# Binding the helix and loop of a HAD family phosphatase

The target is a HAD family phosphatase from Eubacteriales. Its site consists of a surface helix and the loop that follows it, where aliphatic side chains and exposed backbone lie between charged residues.

Target sequence: MKFADLKGYIFDLDGTLLASTGLWYGIYRKALARFGIEMPDDYVAHVNHLDISRGTAYTAERFGLSCGAEGVAKVWREYAGDAYASAIEMTPHAKELLSALSARGKKLGIATALDEDLARACLTRHGVWELFPVFVSVGDVGKDKSAPDVYLTAAARLGLLPSECAVVEDGAVGAETAKKAGFFSAGVTDPYSGADPALMRRVCDRLESDLGGYLADFE

Starting minibinder, 67 residues: MRRRDDDDRLRRLFPDPADYAYTKFLFDNGIFDPEPFAAVLERLRDQGASEDELLAFAELYFRAFRR

Predicted starting complex, target first:
Amino acid sequence: MKFADLKGYIFDLDGTLLASTGLWYGIYRKALARFGIEMPDDYVAHVNHLDISRGTAYTAERFGLSCGAEGVAKVWREYAGDAYASAIEMTPHAKELLSALSARGKKLGIATALDEDLARACLTRHGVWELFPVFVSVGDVGKDKSAPDVYLTAAARLGLLPSECAVVEDGAVGAETAKKAGFFSAGVTDPYSGADPALMRRVCDRLESDLGGYLADFE
Amino acid sequence: MRRRDDDDRLRRLFPDPADYAYTKFLFDNGIFDPEPFAAVLERLRDQGASEDELLAFAELYFRAFRR
């Protein structure tokens, strides 16, 4: 089935709708540096599909940090808190794609590792929060994006089957999980996500360099 | 209470493994809202499910919901 023919579209946020992965890259680097750690090349790939709670726990455990997940989370919140409220922009063509989908009566949902308060602040500032009757975080379902629960919950709340929905993702773990669960897996590249483009091409039904590639289906 | 033969009946109604897995996810997580239920019924209808098969699904849904 073609992307444009689906009934529902379930979007990731960081790296997909929000141009925020460079910020998180910087937050990870700064936080590790405060603990005396040079960020490993594989670090972002391990944490970018986890919610803040799980990502901070992974970090504390991997590096044996005595401050624990809570101490890592405090540093992350220090750097991230105002950025979502005031500075983070939407990715190229994100608002245009959402407008095109909404104008055609398509159902929109969010499935994200991002905490709801951060997401709501950012999306409200961009005037698009009200386009999403469905918001599901990995925290809400208690499972990361290696399990399909966040996507299946979003589809259920939209009143749709997985086969009637696209999942739009910049991360390979989430994109593969969605495809295996029966969704159209719509990938988009992001320079900071850590996702190997060759892997993304293998696991996604379609891969675009930005959301403009999907927007083109509606011209 | 969910029985083994109820699960076997559900599996037989959905030859597509993804449709079965999604519907089982709904039941296992107590998601009985009418909207996803209607979507599942429409899918069964589109696959050519008989009236008896649609009623069998509705019976499974009702039994799971009442528990």

All the structures and binding effects described here come from computation, and none has been measured. Target residues are always labelled as such, and all others belong to the binder.

At the start, Y22 on the binder's second helix lies against target A156, L161 and P162 and hydrogen bonds to the backbone of target L160. One turn along, F25 covers target D149 and L152. On the third helix, P36 meets target A156, while A39 and R43 rest against target L161. Each candidate is made from the incumbent, the best design so far, and compared with it.

## Where the second and third helices meet the target

Candidate 1, L26->I/E35->I, ranks far lower than the starting design. Both positions are peripheral, with L26 grazing target A156 and E35 grazing target G159, yet the candidate cannot be placed reliably on the target. Such light contacts hardly explain the result, although two beta-branched isoleucines may sit poorly in their helices.

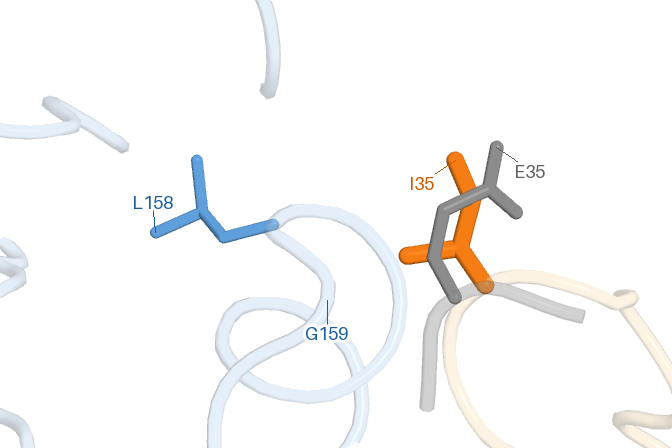
Binder E35->I beside target L158 and G159, with the old side chain gray, the new one orange and target residues blue. Throughout, dashed lines are the polar contacts of just the one model drawn; the text follows the consensus of the predictions, so the two can differ.

Candidate 2 carries F25->G/E35->D, and predicted affinity falls steeply. Glycine removes the ring that covers target D149 and L152, aspartate shortens the side chain near target G159, and no dependable binding mode emerges. Glycine seems the likelier cause, since it gives up hydrophobic surface and tends to loosen a helix, but the changes are not separated.

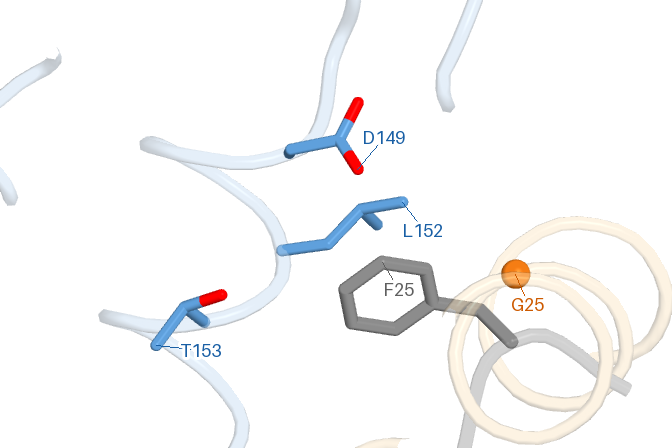
Binder F25->G with target D149, L152 and T153.

Candidate 3, Y22->R/P36->F/E42->D/R43->I, is predicted to be strongly deleterious. It puts a charge where tyrosine fits among target A156, L161 and P162, and a bulky ring where proline meets target A156. It also replaces the arginine lying along target L161, whereas E42 has no stable contact to lose. The resulting complex is too uncertain to show which change matters.

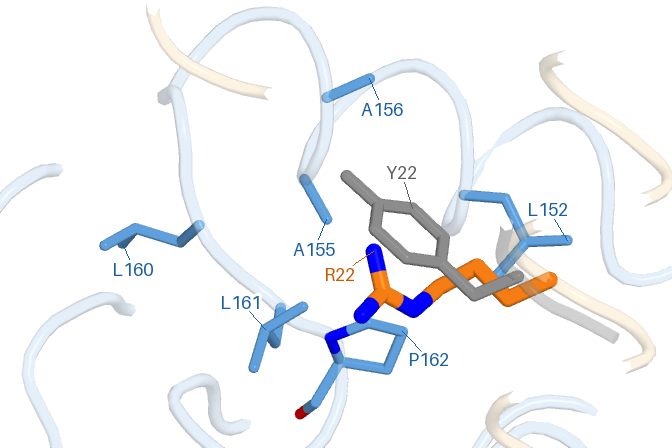
Binder Y22->R, overlaid on the earlier design's pose, among target L152, A156, L161 and P162.

With L26->V/R43->H, candidate 4 ranks much lower. Valine shortens a side chain that only just reaches target A156, and histidine lacks the long aliphatic stem that arginine can lay against target L161. Lost reach is a possible reason, but there is no trustworthy arrangement in which to check it. The starting design remains the incumbent.

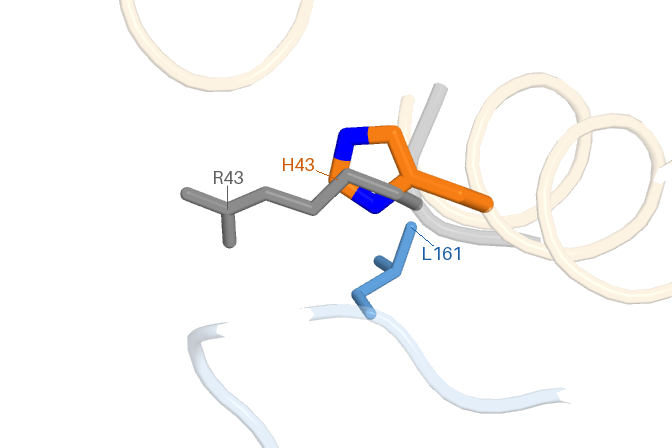
Binder R43->H next to target L161.

## The fourth helix, behind the contact surface

Candidate 5, D52->A/F65->M, is predicted to be beneficial and becomes the incumbent, so both changes carry forward. Neither of these fourth-helix positions holds a persistent target contact before or after, and the contacts at these sites therefore do not explain the gain. Alanine favors helices more than aspartate does, and flexible methionine might settle more easily into the binder's fold.

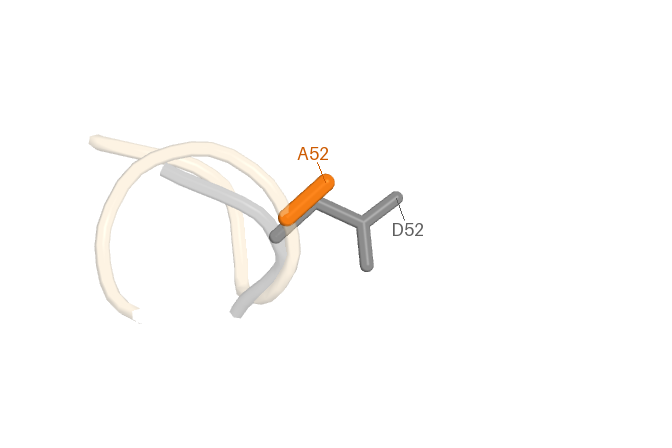
Binder D52->A, with no target residue near enough to be drawn.

## The patch around target A156 and L161

Predicted affinity drops sharply for candidate 6, A18->M/Y22->I/F25->I/P36->Q. In the incumbent, Y22 contacts target L152, A156, L161 and P162 and hydrogen bonds to the backbone of target A156 and L160. The candidate replaces both this ring and F25, puts a polar amide by target A156, and enlarges a residue that skims target A181 and G182. It finds no convincing placement, plausibly because isoleucines cannot reproduce the broad aromatic surfaces.

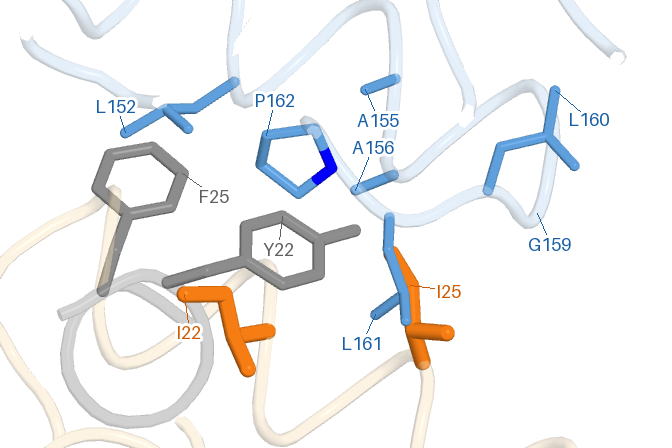
Binder Y22->I/F25->I with target residues including L152, A156, L161 and P162.

Candidate 7, Y22->F/E35->T/P36->V/A39->Y, is predicted to be very harmful. Position 22 loses its hydrogen-bonding hydroxyl, the third helix gains adjacent beta-branched residues, and a large ring replaces the alanine tucked against target L160 and L161. Crowding at position 39 is one possibility, but the binder's position is unresolved and no single change can be blamed.

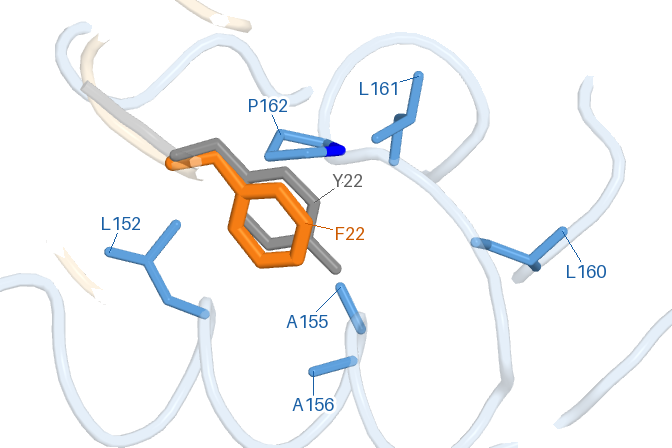
Binder Y22->F beside target L152, A156 and L160 to P162.

Candidate 8, Y22->F/T23->V/P36->L/E42->R, ranks higher, and all four changes pass into the new incumbent. F22 keeps the tyrosine's nonpolar contacts without its hydrogen bonds, so the hydroxyl is dispensable in this setting. L36 reaches beyond target A156 to target G159 and L160, while V23, like the threonine before it, makes no lasting contact.

Where E42 had no regular partner, R42 forms a salt bridge with target E164, though it also approaches the like charge of target K7. Elsewhere, E35 pairs with target K107, F25 gains target T153, and A39 loses target L160. Wider hydrophobic coverage flanked by complementary charges is a reasonable explanation, with the credit belonging to the set.

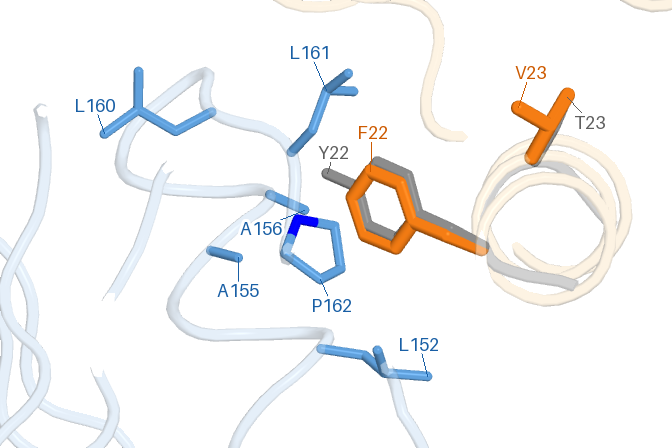
Binder Y22->F/T23->V with target L152, A156 and L160 to P162.

Candidate 9 makes F22->Y/I31->T/L36->P/R42->E and ranks far below the incumbent. Tyrosine regains its hydrogen bond to the backbone of target L160 but no longer rests on target A156. In the binder's loop, T31 only brushes target A156, which I31 covers. Proline gives up target G159 and L160, and both salt bridges disappear. The recovered hydrogen bond apparently cannot make up for these combined losses.

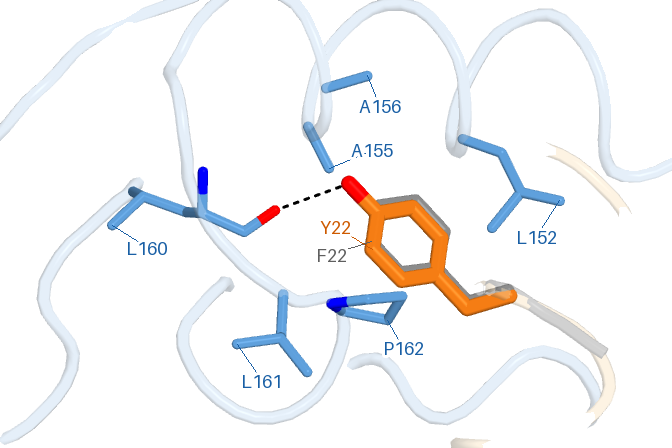
Binder F22->Y among target L152, A156, L160, L161 and P162.

In candidate 10, F37->K/A39->T is predicted to be highly deleterious. T39 keeps target L161, adds target L160 and hydrogen bonds to the backbone of target G159, while F25 loses target T153. These contacts do not readily explain so large a fall. Position 37 has no steady target partner in either form, so lysine may instead disturb packing within the binder.

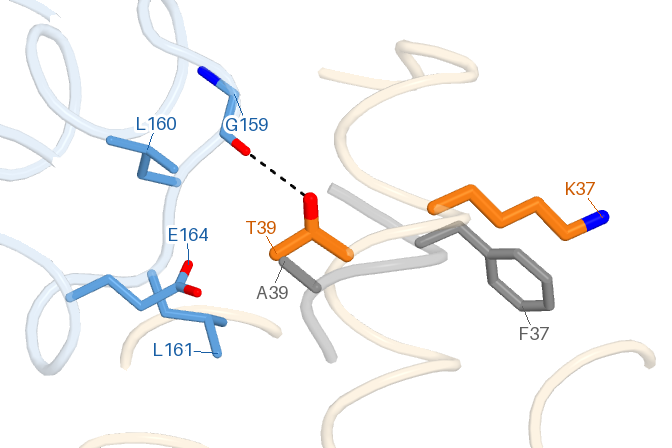
Binder F37->K/A39->T with target G159, L160, L161 and E164.

## The rim of the site and the supporting scaffold

For candidate 11, A18->N/P34->E/V40->I/R42->E, predicted affinity falls a long way. N18 and I40 turn glancing contacts into closer ones with target G182 and L161, respectively, and I31 gains target T153. Position 34 stays out of regular contact. However, A39 loses target L161, and the salt bridge to target E164 is gone. The charge reversal, shared with candidate 9, is a plausible cause, although neither candidate isolates it.

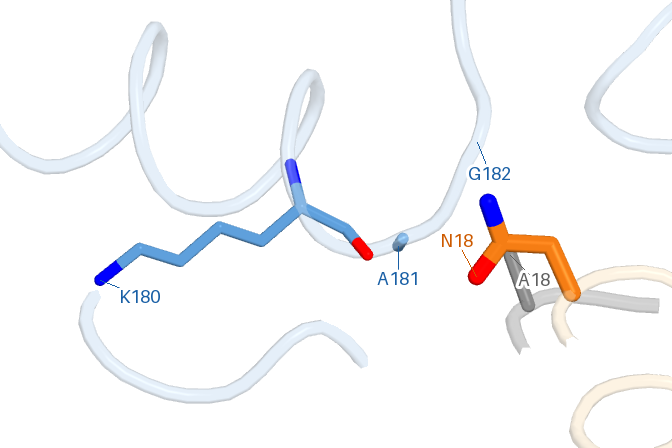
Binder A18->N near target K180, A181 and G182.

Candidate 12, A18->L/I31->V/L36->I/R43->M, ranks lower. L18 settles against target A181, and I36 and M43 keep their predecessors' partners. The shorter V31 scarcely reaches target A156, and F25 loses target T153. Thinner coverage of the target helix may outweigh the added contact at the rim.

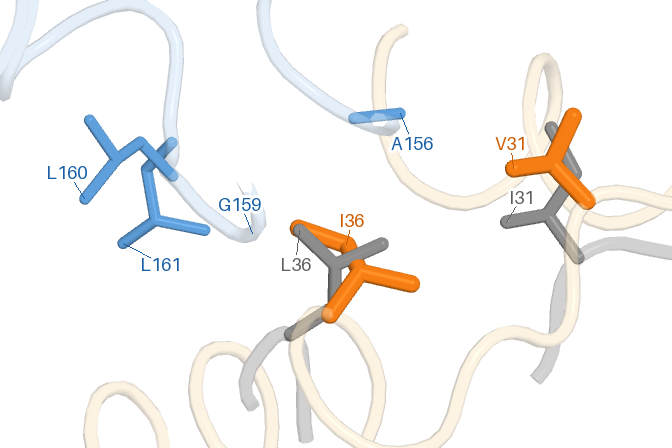
Binder I31->V/L36->I with target A156, G159, L160 and L161.

Candidate 13 combines D19->V/F62->D, a pair predicted to be very harmful. Neither position engages the target consistently, before or after, so the interface offers no explanation. Aspartate at 62 might put a charge into the binder's hydrophobic interior, and valine at 19 might destabilize the early part of the second helix.

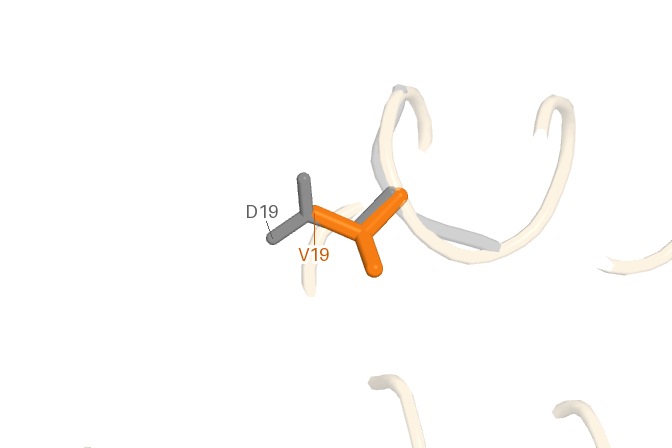
Binder D19->V, with no target residue close enough to show.

## The target loop and its charged neighbors

Candidate 14, F22->M/E35->Y, ranks far lower. Methionine replaces the rigid ring seated among target L152, A156, L161 and P162, and tyrosine removes the charge that pairs with target K107. No reliable complex is predicted. Either loss could matter, so this pair does not establish how methionine alone would fare.

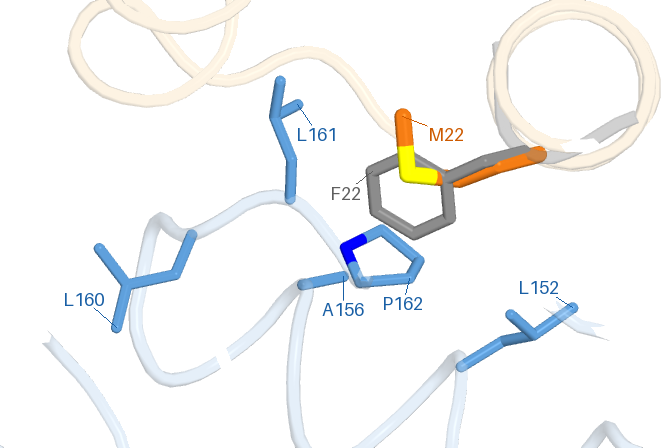
Binder F22->M, superimposed on the earlier design's pose, with target L152, A156, L160, L161 and P162.

With L26->R/V40->F/R42->Q/R43->S in candidate 15, predicted affinity falls heavily. Glutamine cannot form the salt bridge to target E164, and serine offers target L161 little surface. Meanwhile, a charge and a large ring arrive at positions that lightly touch target A156 and L161, respectively. Any of these could contribute, and the binder has no well-defined position from which to judge.

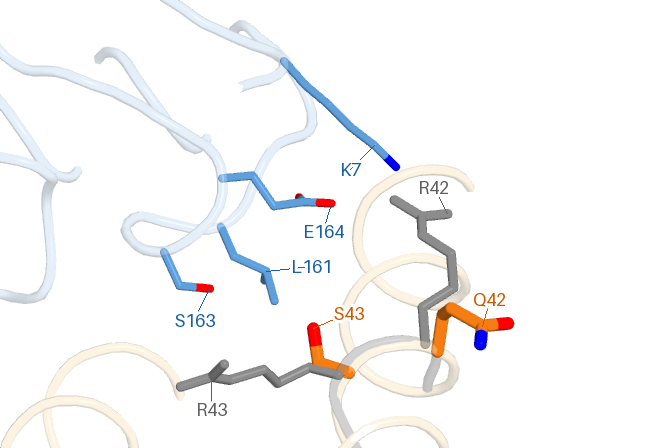
Binder R42->Q/R43->S, laid onto the earlier design's pose, with target K7, L161, S163 and E164.

## The helix face around target L152

Candidate 16, F25->K/L36->V, is predicted to be strongly deleterious. The binder adopts a different orientation, with K25 hydrogen bonding to the backbone of target A181 in place of the ring's contacts with target D149, L152 and T153. V36 retains only target A156. Lysine might look like a partner for target D149, but that pair does not form, suggesting that this patch is better served by nonpolar cover.

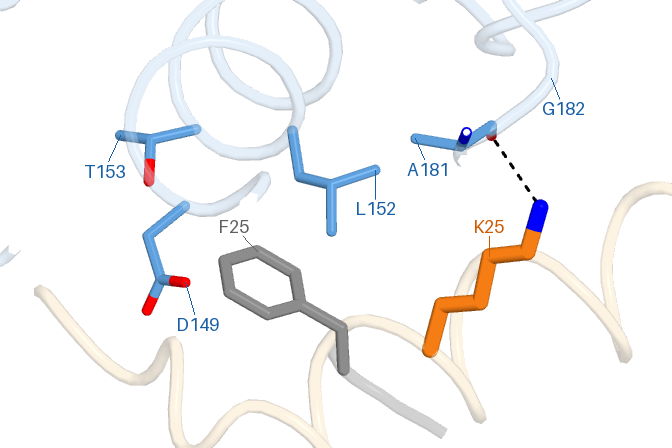
Binder F25->K with target D149, L152, T153, A181 and G182.

Candidate 17, A18->T/F25->M/L26->I/R43->F, ranks below the incumbent. M25 holds target L152 and T153 but loses target D149. T18 rests against target A181, I26 still just grazes target A156, and F43 maintains contact with target L161. Methionine seems a partial substitute for the ring, though the accompanying changes obscure its own effect.

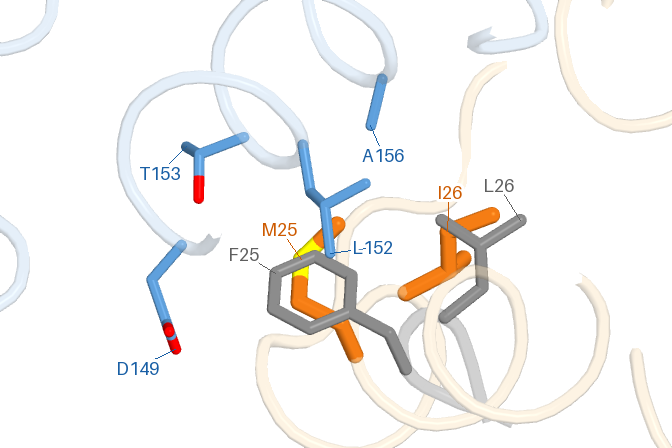
Binder F25->M/L26->I beside target D149, L152, T153 and A156.

Candidate 18 carries F25->L/D33->E, and its predicted affinity is much lower. L25 keeps only target L152, and E33 loses the faint contact that aspartate makes with target G159. A18 now sits against target A181 and R43 hydrogen bonds to target S163, without offsetting the decline. Together with the other replacements at 25, this suggests that the breadth of the side chain matters as well as its hydrophobicity.

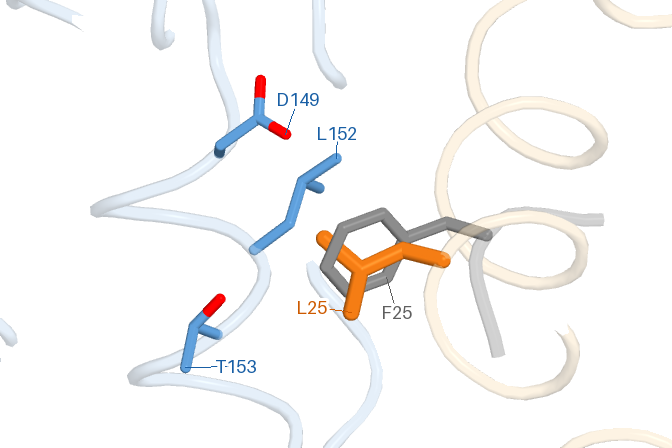
Binder F25->L with target D149, L152 and T153.

## The interface as a whole

The best design overall is candidate 8, which ranks far higher than the start and has a confidently predicted interface. It carries Y22->F/T23->V/P36->L/E42->R together with the inherited D52->A/F65->M.

Final sequence: MRRRDDDDRLRRLFPDPADYAFVKFLFDNGIFDPELFAAVLRRLRDQGASEAELLAFAELYFRAMRR

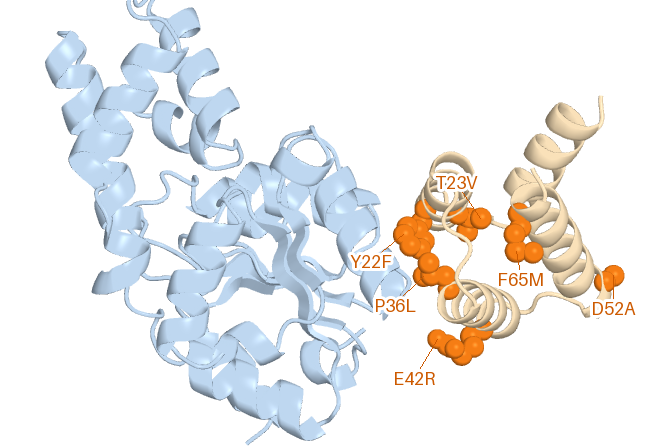
The final complex, with the target pale blue, the binder pale orange and side chains that differ from the start as orange spheres.

Every candidate contains several changes, so preferences at individual positions are inferences. The predictions favor continuous hydrophobic cover over the target's helix and loop. That means an aromatic ring at 22, with no need for a hydroxyl, against target L152, A156, L161 and P162, and phenylalanine at 25 across target D149, L152 and T153. Isoleucine at 31 and leucine at 36 supply aliphatic reach around target A156, while a small residue at 39 and a long one at 43 meet target L161.

At the edges, the predictions favor an acid at 35 for target K107 and arginine at 42 for target E164. They disfavor designs that shrink or charge the aromatic positions, trade central packing or salt bridges for extra rim contacts, or put charges at 37 and 62, where phenylalanines may support the binder's own fold.